A surface crowded with carboxylates poses a problem for any binder, because charged groups are well solvated and burying them costs energy that new interactions must repay. The site here, on the UDP-N-acetylglucosamine--peptide N-acetylglucosaminyltransferase SPINDLY from Candidatus Altarchaeales, was largely helical and mixed many acidic side chains with some nonpolar ones. All structures and outcomes below were predicted by modelling, and none was checked by experiment.

Target sequence, possibly a single domain of the protein: MEEANIDKIEDLLNTKKFFEAFEMIDNILKENGDEKDDIVEILEASGENFISEEDNESAEKVFKKEILIEPVNGYFNLGLVYIDMNRNDDAIGNFKKSTDYGNNSADIYKFIGMAYMNKEDYDNAIIHLNKSVSIEENFENNHYLGLSYLGKENYDGAIKFFNRACDIKENYETLHYLGLAHLGKENYDEAINFFTKSLNRNTDFADAYYYRGMAYYAIENEIEAIKDYKKACDLNNEYLDLPYECY

Starting sequence of the 94-residue minibinder: MSAYRQYRAWKFSEEGAGRIQRSRGLSPGFTAAFLRLYARLRAWFARNPEAGRREAHAFIERALDDAGVTDPRDREAMRKLLRQAWMHMLAAAR

The predicted pose of the binder on its target:
Amino acid sequence: MEEANIDKIEDLLNTKKFFEAFEMIDNILKENGDEKDDIVEILEASGENFISEEDNESAEKVFKKEILIEPVNGYFNLGLVYIDMNRNDDAIGNFKKSTDYGNNSADIYKFIGMAYMNKEDYDNAIIHLNKSVSIEENFENNHYLGLSYLGKENYDGAIKFFNRACDIKENYETLHYLGLAHLGKENYDEAINFFTKSLNRNTDFADAYYYRGMAYYAIENEIEAIKDYKKACDLNNEYLDLPYECY
Amino acid sequence: MSAYRQYRAWKFSEEGAGRIQRSRGLSPGFTAAFLRLYARLRAWFARNPEAGRREAHAFIERALDDAGVTDPRDREAMRKLLRQAWMHMLAAAR
């Protein structure tokens, strides 16, 4: 297969001449399937370039073409684009099709779970995240299970799975969510403890200051509450617009 | 960062490459070899940020040869992963 054809297709994709690029691809693959891997590679390179330029619509077009050539990859990659576009039903549909074509990794079930979480469908998120764990338990799928239980306001479940995630890898965001789960149980001393552990790992985590401030306020420690609210505001301008004790 | 780019970055980590090694039944030394070659690729990219696809592919083939990556399954998987890593770095540099 001629290297010149691959270069031409790449140029057409880079200039968004998709009709011409896709016609060239179809003609080449009809004559010779040996170029399949090279064509998939330039489609994925083009898709990633469009994503880095925040041009998700162009990325969508190239991954739809990839589906016709390498459906396992194409459906998975398109699912990721739909996550970024907040098109969660489309993401779930594409991920499930990728599983139909043989993608049974822990990662794809994690992404299905994440898409359900974005829809606030925590029951379905938990189902698919448990599938992900059954394939390979790791930090990420435990963390997202914790988030799903937190979203249901099942704070005991959230604490259980966030603790499993921390046992694998200590992470300031997971410690923060442990603080949030305890805050939801009105266990203010425990919440303060976990927010403090989170801040020991990341001293610039504005959210942890804000919610530790809320816990301090709830136990009537106004001095520490004000200090934390002020620190949160100093780190993140978004907190300047919230109801306040910190100004 | 997008979900796509986060997933790609993870694939090039010890955790991601290790999962690929296990799931595909690649040689026990695959992950360590990939990480060494990825470090070489990052260094080469830093010196050659304007290099095109042909130059990057040629470098990757030379690096695979120099490292003695001869098992066809290991070599094919490593080639794909290294090419993806180059495209990921290139997209980040734009």
């Amino acid at each position: 297969m001629e290297e010149a054809n691959i270069d031409k297709i790449e140029d057409l994709l880079n200039t968004k001449k998709f009709f011409e690029a896709f016609e060239m691809i179809d003609n080449i693959l009809k004559e010779n399937g040996d170029e399949k891997d090279d064509i998939v590679e330039i489609l994925e390179a083009s898709g990633e370039n469009f994503i880095s330029e925040e041009d998700n619509e162009s990325a969508e077009k190239v991954f739809k073409k990839e589906i016709l050539i390498e459906p396992v990859n194409g459906y998975f990659n398109l699912g990721l684009v739909y996550i970024d576009m907040n098109r969660n039903d489309d993401a779930i549909g594409n991920f499930k099709k990728s599983t139909d074509y043989g993608n049974n990794s822990a990662d794809i079930y994690k992404f299905i779970g994440m898409a359900y979480m974005n829809k606030e469908d925590y029951d379905n998120a938990i189902i698919h995240l448990n599938k992900s764990v059954s394939i390979e338990e790791n930090f990420e799928n435990n963390h997202y299970l914790g988030l799903s239980y937190l979203g249901k306001e099942n704070y005991d479940g959230a604490i259980k799975f966030f603790n499993r995630a921390c046992d694998i890898k200590e992470n300031y965001e997971t410690l923060h969510y442990l603080g949030l789960a305890h805050l939801g149980k009105e266990n203010y001393d425990e919440a303060i403890n976990f927010f403090t552990k989170s801040l020991n790992r990341n001293t610039d985590f504005a959210d942890a200051y804000y919610y530790r401030g809320m816990a301090y306020y709830a136990i009537e420690n106004e001095i520490e509450a004000i200090k934390d609210y002020k620190k949160a505001c100093d780190l993140n301008n978004e907190y300047l617009d919230l109801p306040y004790e910190c100004y | 960062m997008s979900a796509y780019r986060q997933y790609r970055a993870w694939k090039f980590s010890e955790e991601g490459a290790g999962r690929i090694q296990r799931s595909r039944g690649l040689s026990p030394g695959f992950t360590a070899a990939f990480l060494r070659l990825y470090a070489r690729l990052r260094a080469w990219f830093a010196r050659n940020p304007e290099a095109g696809r042909r130059e990057a592919h040629a470098f990757i083939e030379r690096a695979l040869d120099d490292a003695g990556v001869t098992d066809p399954r290991d070599r094919e998987a490593m080639r794909k992963l290294l090419r993806q890593a180059w495209m990921h770095m290139l997209a980040a540099a734009r």

Every mutation was made in the binder, and each design was compared with the parent sequence, meaning the best one up to that point.

## Design 1: Arg53

The first design had glutamate in place of Arg53, a residue of the binder's fourth helix that formed salt bridges with the target's Asp7 and Glu10. Predicted binding was far weaker, and no reliable pose emerged. Reversing the charge probably turned attraction to these carboxylates into repulsion.

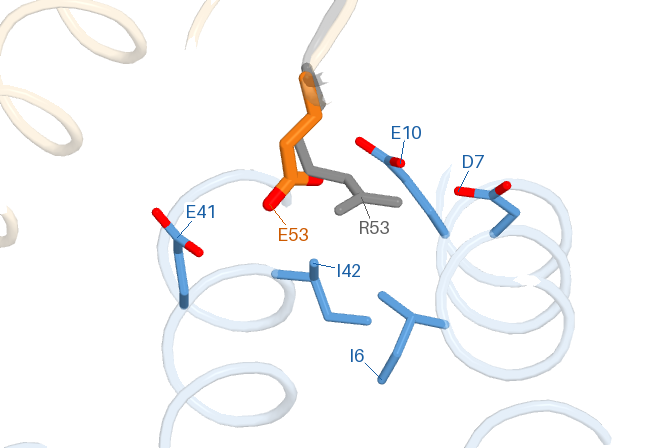
Glutamate in place of Arg53, overlaid on the parent pose near Asp7 and Glu10, with the old side chain gray, the new one orange and target residues blue. These views use one predicted model apiece and draw its polar contacts as dashes; the text goes by what most predictions agree on, which may be fewer bonds.

## Design 2: Tyr4

Isoleucine was put in place of Tyr4, which reached from the binder's first helix to the target's Glu48, Ile51, Phe63, Asn77 and Leu80. The design underperformed badly in silico, leaving its placement uncertain. Although nonpolar, a short, branched side chain presumably could not fill the space occupied by a flat ring.

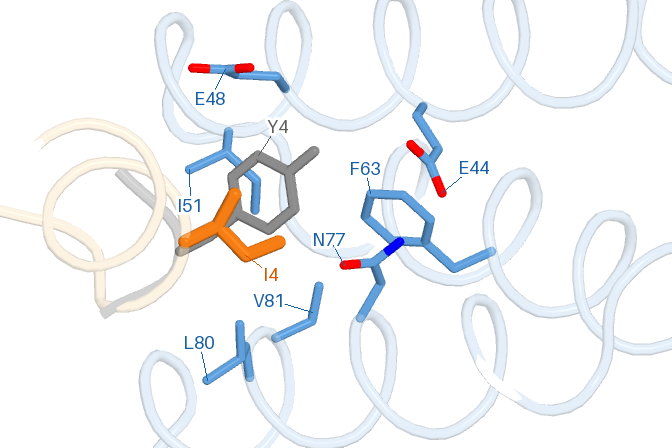
Isoleucine in place of Tyr4, among target residues Glu48, Ile51, Phe63, Asn77 and Leu80.

## Design 3: Tyr7 and Ala91

This design combined valine in place of Tyr7 with glutamine in place of Ala91. The tyrosine had rested against the target's Phe76, Leu80, Asp107 and Phe111, and the alanine, in the fifth helix, against Glu48. The pair was computed to be highly unfavorable, with no dependable binding geometry. Lost aromatic packing was a plausible cause, although the glutamine may have contributed.

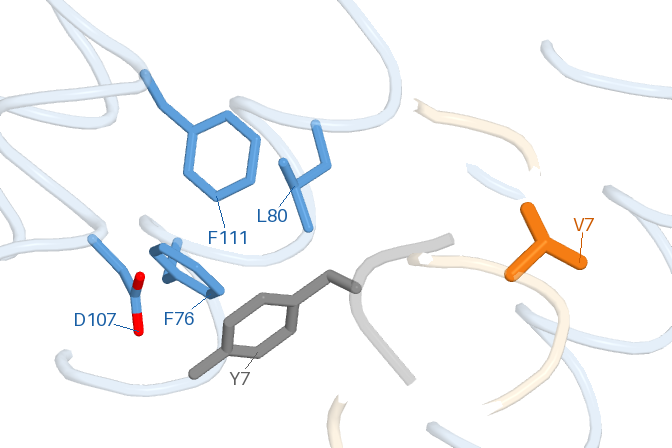
Valine in place of Tyr7, overlaid on the parent pose beside the target's Phe76, Leu80, Asp107 and Phe111.

## Design 4: Glu15

Leucine was introduced in place of Glu15, a second-helix residue lying close to the like charge of the target's Glu140. Predicted binding became much weaker, and the model could not place the binder with confidence. Removing an apparent repulsion might have been expected to help, so the contacts did not explain this result.

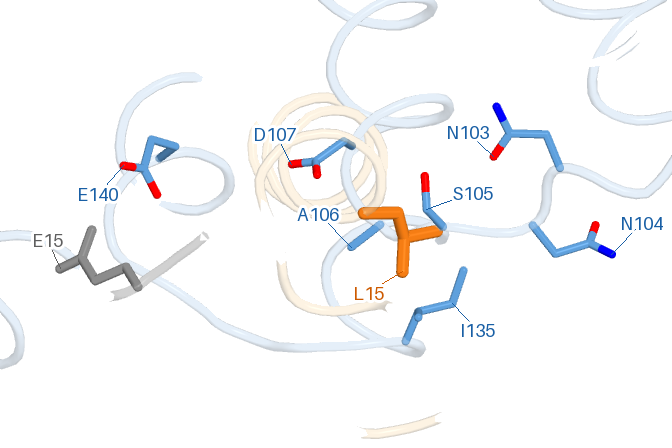
Leucine in place of Glu15, overlaid on the parent pose near the target's Asp107, Ile135 and Glu140.

## Design 5: Glu15 and Arg22

Lysine in place of Glu15, the neighbor of the target's Glu140, was paired with isoleucine in place of Arg22, which had formed a salt bridge with the target's Glu136. This design fell far below the parent sequence in silico and had no convincing pose. Losing the salt bridge may have mattered, but both replacements of Glu15 had now fared poorly, hinting at an unrecognized role for that glutamate.

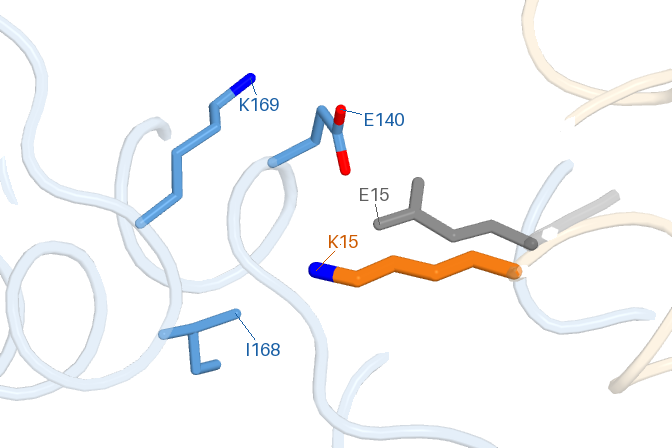
Lysine in place of Glu15, with the target's Glu140, Ile168 and Lys169.

## Design 6: Tyr4 and Arg19

Here glutamate stood in place of Tyr4, and leucine in place of Arg19. The tyrosine had occupied the target pocket around Ile51, Phe63 and Leu80, while the arginine had paired with the target's Asp107 and Glu136. Together the mutations were computed to be strongly unfavorable, and the arrangement of the complex was left unresolved. A carboxylate seemed ill suited to a largely nonpolar pocket bordered by Glu48, though its effect could not be separated from the loss of the arginine.

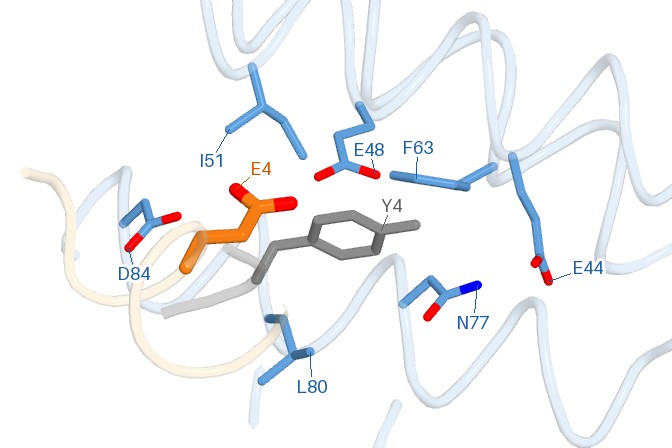
Glutamate in place of Tyr4, overlaid on the parent pose among the target's Glu48, Ile51, Phe63 and Leu80.

## Design 7: Tyr7

The only mutation was isoleucine in place of Tyr7, whose ring lay against the target's Phe76, Leu80, Asp107 and Phe111. Binding was predicted to be far weaker, with no trustworthy pose. Taken with the earlier valine, this suggested that a branched aliphatic group could not replace the tyrosine's broad contact with the target's phenylalanines.

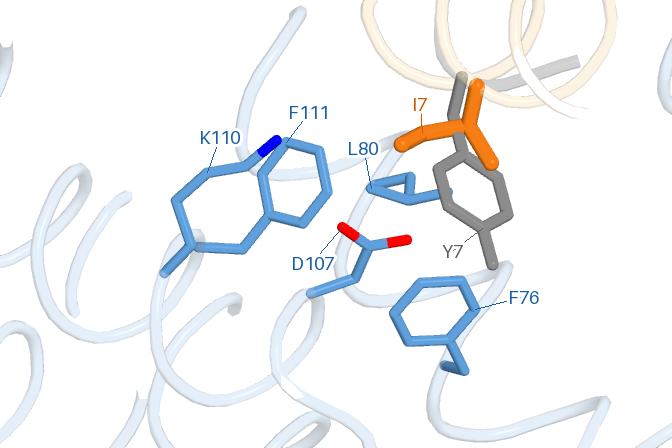
Isoleucine in place of Tyr7, beside target residues Phe76, Leu80, Asp107 and Phe111.

## Design 8: Ile20 and Thr70

Threonine in place of Ile20, in the second helix, accompanied aspartate in place of Thr70, in a loop. Neither original residue touched the target consistently. Predicted binding was essentially unchanged, and the parent sequence was retained. The new residues also made no lasting contact, which probably explained the tolerance. Elsewhere, the binder's Arg53 settled against the target's Ile6, and its Arg94 lost a hydrogen bond to Asn49.

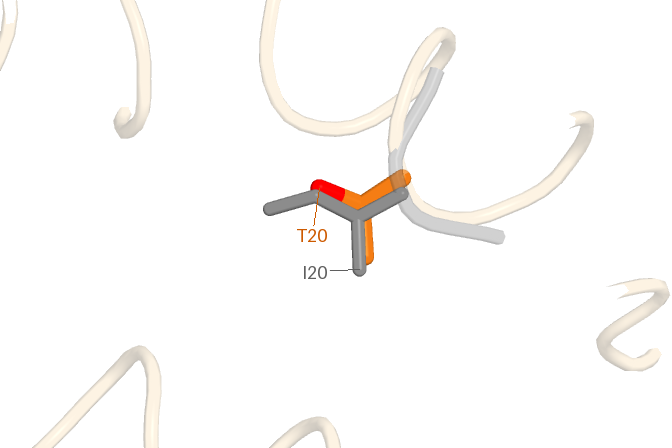
Threonine in place of Ile20, with no target residue near enough to be drawn.

## Design 9: Trp10 and Arg53

This design carried histidine in place of Trp10, which leaned on the target's Asp107, and lysine in place of Arg53, the partner of the target's Asp7 and Glu10. It underperformed by a wide margin in silico and yielded no credible pose. Lysine preserved the charge but lacked arginine's reach and spread of hydrogen-bond donors, while histidine offered less surface than tryptophan. Either difference could have been responsible.

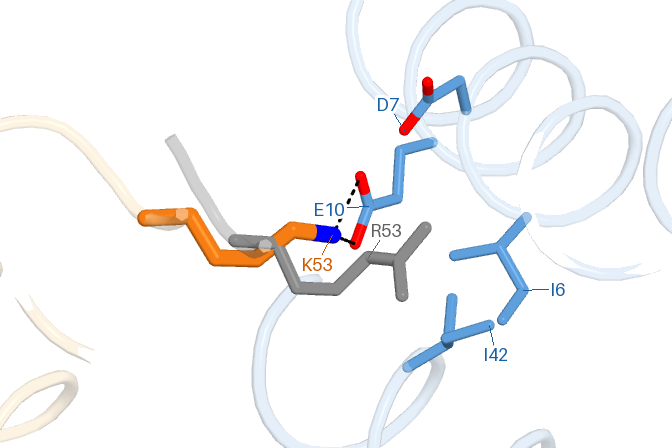
Lysine in place of Arg53, near the target's Ile6, Asp7, Glu10 and Ile42.

## Design 10: Arg19 and Met87

Glutamine was set in place of Arg19, which bridged the target's Asp107 and Glu136, and leucine in place of Met87, which lay against the target's Glu41 and Ala45. The combination was computed to be about neutral and was not carried forward. Gln19 hydrogen-bonded to Asp107 and still touched Glu136, and Leu87 kept the methionine's partners. The binder's Arg53 and Arg54 lost their salt bridges to the target's Asp7, while Arg53 gained one to Glu41. A neutral donor apparently could serve at position 19, at least in this combination.

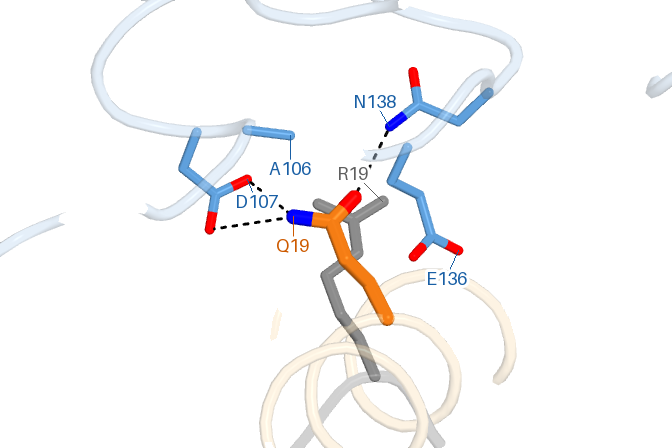
Glutamine in place of Arg19, with the target's Asp107, Glu136 and Asn138.

## Design 11: Tyr4 and Ala91

Tryptophan in place of Tyr4 came with leucine in place of Ala91. Both original residues touched the target's Glu48, and the tyrosine also reached Ile51, Phe63, Asn77 and Leu80. Much weaker binding was predicted, without a well-defined complex. The indole may have been too large for the pocket, or the leucine may have crowded the target near Glu48.

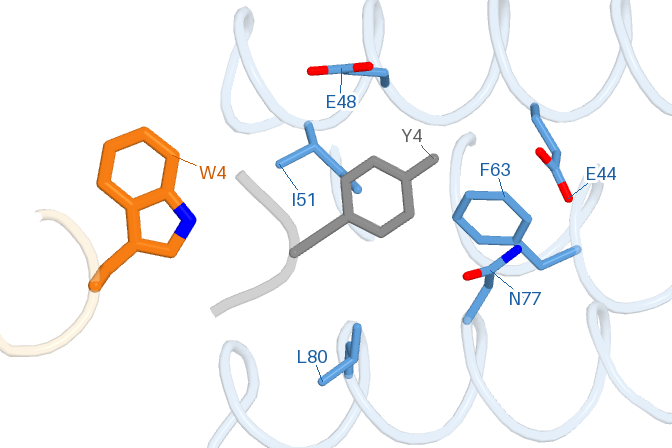
Tryptophan in place of Tyr4, overlaid on the parent pose among the target's Glu48, Ile51, Phe63 and Leu80.

## Design 12: Met87

Tyrosine was put in place of Met87, the fifth-helix residue resting on the target's Glu41 and Ala45. The design outperformed the parent sequence in silico and replaced it. Tyr87 kept the packing and added a hydrogen bond to the target's Glu10. Its advantage probably lay in a rigid ring that covered the same surface while delivering a hydroxyl to a carboxylate, which neither methionine nor leucine could do. Nearby, the binder's Arg53 took over from Arg54 in pairing with the target's Glu3.

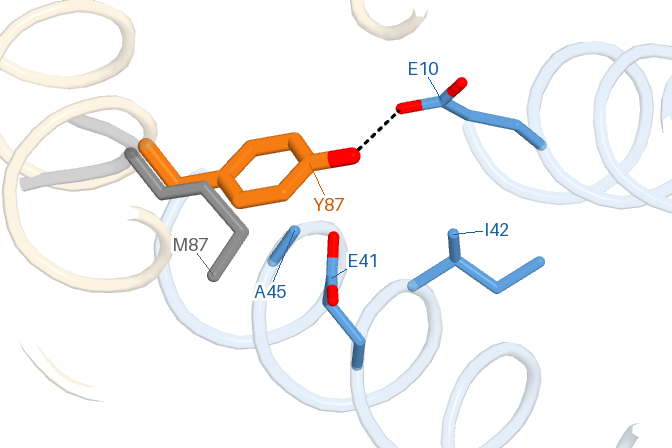
Tyrosine in place of Met87, beside target residues Glu10, Glu41, Ile42 and Ala45.

## Design 13: Ala3 and Ala91

On the Tyr87 background, leucine in place of Ala3 was combined with valine in place of Ala91. Ala3 had offered only a backbone hydrogen bond to the target's Asp84, and Ala91 now touched the target's Glu48 and Asn49. Predicted binding was stronger, and this design became the parent sequence.

Leu3 retained the backbone bond and reached the target's Leu80, Ile83, Phe111 and Met114, whereas Val91 kept the alanine's partners. The binder's Tyr7 also gained a hydrogen bond to the target's Asp107, and its Arg19 paired with Glu140 while approaching the like-charged Lys110. Burial of more nonpolar surface was an attractive explanation, but neither mutation was examined alone.

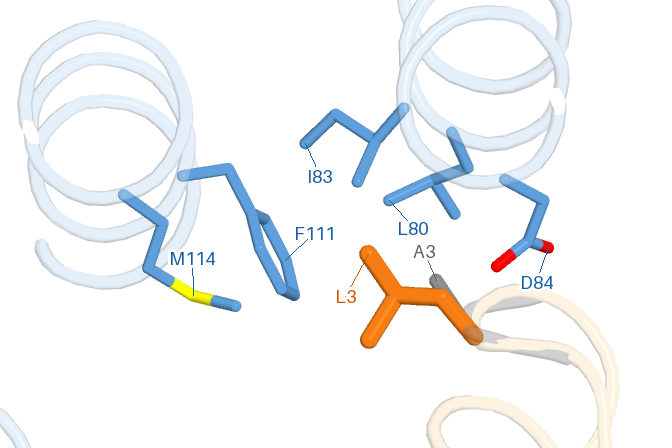
Leucine in place of Ala3, with the target's Leu80, Ile83, Asp84, Phe111 and Met114.

## Design 14: Tyr4

Phenylalanine was introduced in place of Tyr4, still seated among the target's Glu48, Ile51, Phe63, Asn77 and Leu80. The design performed about as well as the parent sequence in silico and was not adopted. Phe4 touched the same residues, although the binder's Arg19 lost its pairing with the target's Glu140. Given the earlier replacements, the pocket appeared to need a six-membered aromatic ring, with the hydroxyl optional.

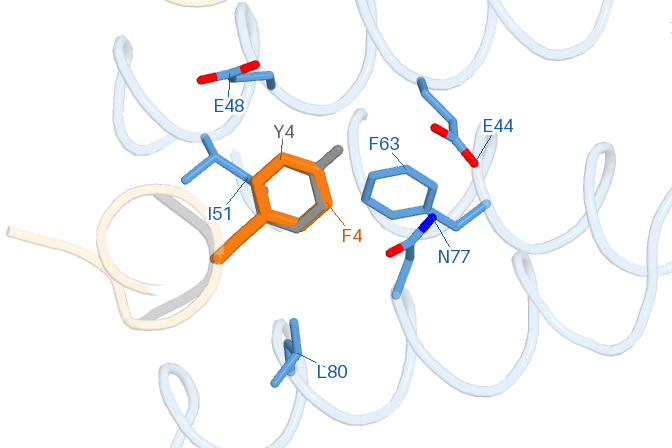
Phenylalanine in place of Tyr4, among the target's Glu48, Ile51, Phe63, Asn77 and Leu80.

## Design 15: Tyr4 and Arg5

Phenylalanine in place of Tyr4, in the pocket by the target's Phe63, was joined by tryptophan in place of Arg5, which lay along the target's Glu48, Ile51 and Ser52 and formed a salt bridge with Glu48. Predicted binding hardly moved, so the parent sequence stood. Phe4 again preserved the pocket contacts. Trp5 rested on Glu48 and Ser52 but gave up the salt bridge and the contact with Ile51, a loss that its broad ring may have offset.

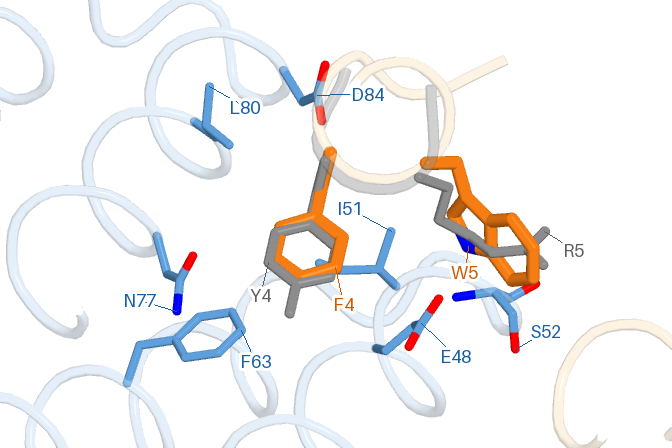
Phenylalanine in place of Tyr4 and tryptophan in place of Arg5, near the target's Glu48, Ile51, Ser52 and Phe63.

## Design 16: Arg5

Tryptophan in place of Arg5 was examined alone, removing the arginine that paired with the target's Glu48 and touched Ile51 and Ser52. The mutation was computed to be roughly neutral and was not kept. Trp5 again lay on Glu48 and Ser52, and the binder's Val91 lost contact with Glu48. The salt bridge thus seemed replaceable by packing.

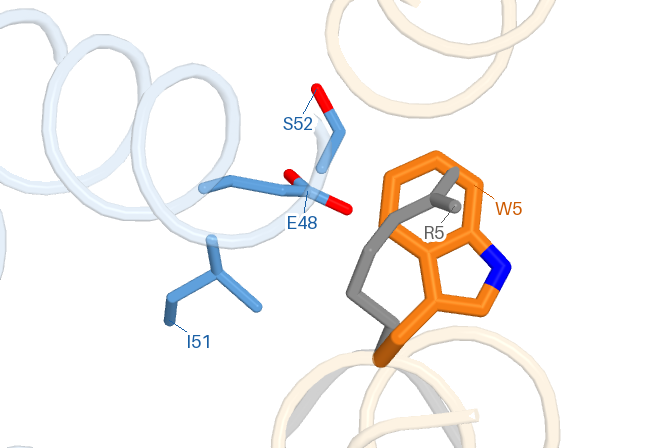
Tryptophan in place of Arg5, beside the target's Glu48, Ile51 and Ser52.

## What the predictions favored

Design 13 was the best overall, carrying leucine in place of Ala3, tyrosine in place of Met87 and valine in place of Ala91. Its predicted binding was far stronger than that of the starting design, and its interface was modelled with confidence.

Final sequence: MSLYRQYRAWKFSEEGAGRIQRSRGLSPGFTAAFLRLYARLRAWFARNPEAGRREAHAFIERALDDAGVTDPRDREAMRKLLRQAWYHMLVAAR

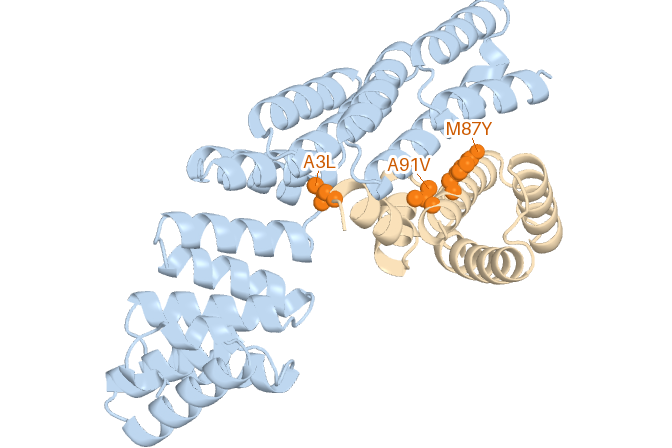
The final complex, with the target pale blue, the binder pale orange and the side chains that differ from the start as orange spheres.

The predictions favored a first helix that covered the target's nonpolar patch, with tyrosine or phenylalanine at binder position 4, tyrosine at 7 and, on the evidence of a paired mutation, leucine at 3. On the acidic surface, they favored arginine at binder position 53 and a tyrosine at 87 able to hydrogen-bond to the target's Glu10. Glu15 was best preserved, perhaps because of the salt bridge to the target's Lys169 seen in the final model.

Binder position 5 accepted arginine or tryptophan, and position 19 tolerated glutamine alongside Leu87. Valine was accommodated at 91, while larger residues there, and replacements of Trp10 or Arg22, appeared only in unfavorable pairs and remained suspect. The clearest things to avoid were branched aliphatic side chains at binder positions 4 and 7, leucine at 15 and a negative charge at 53.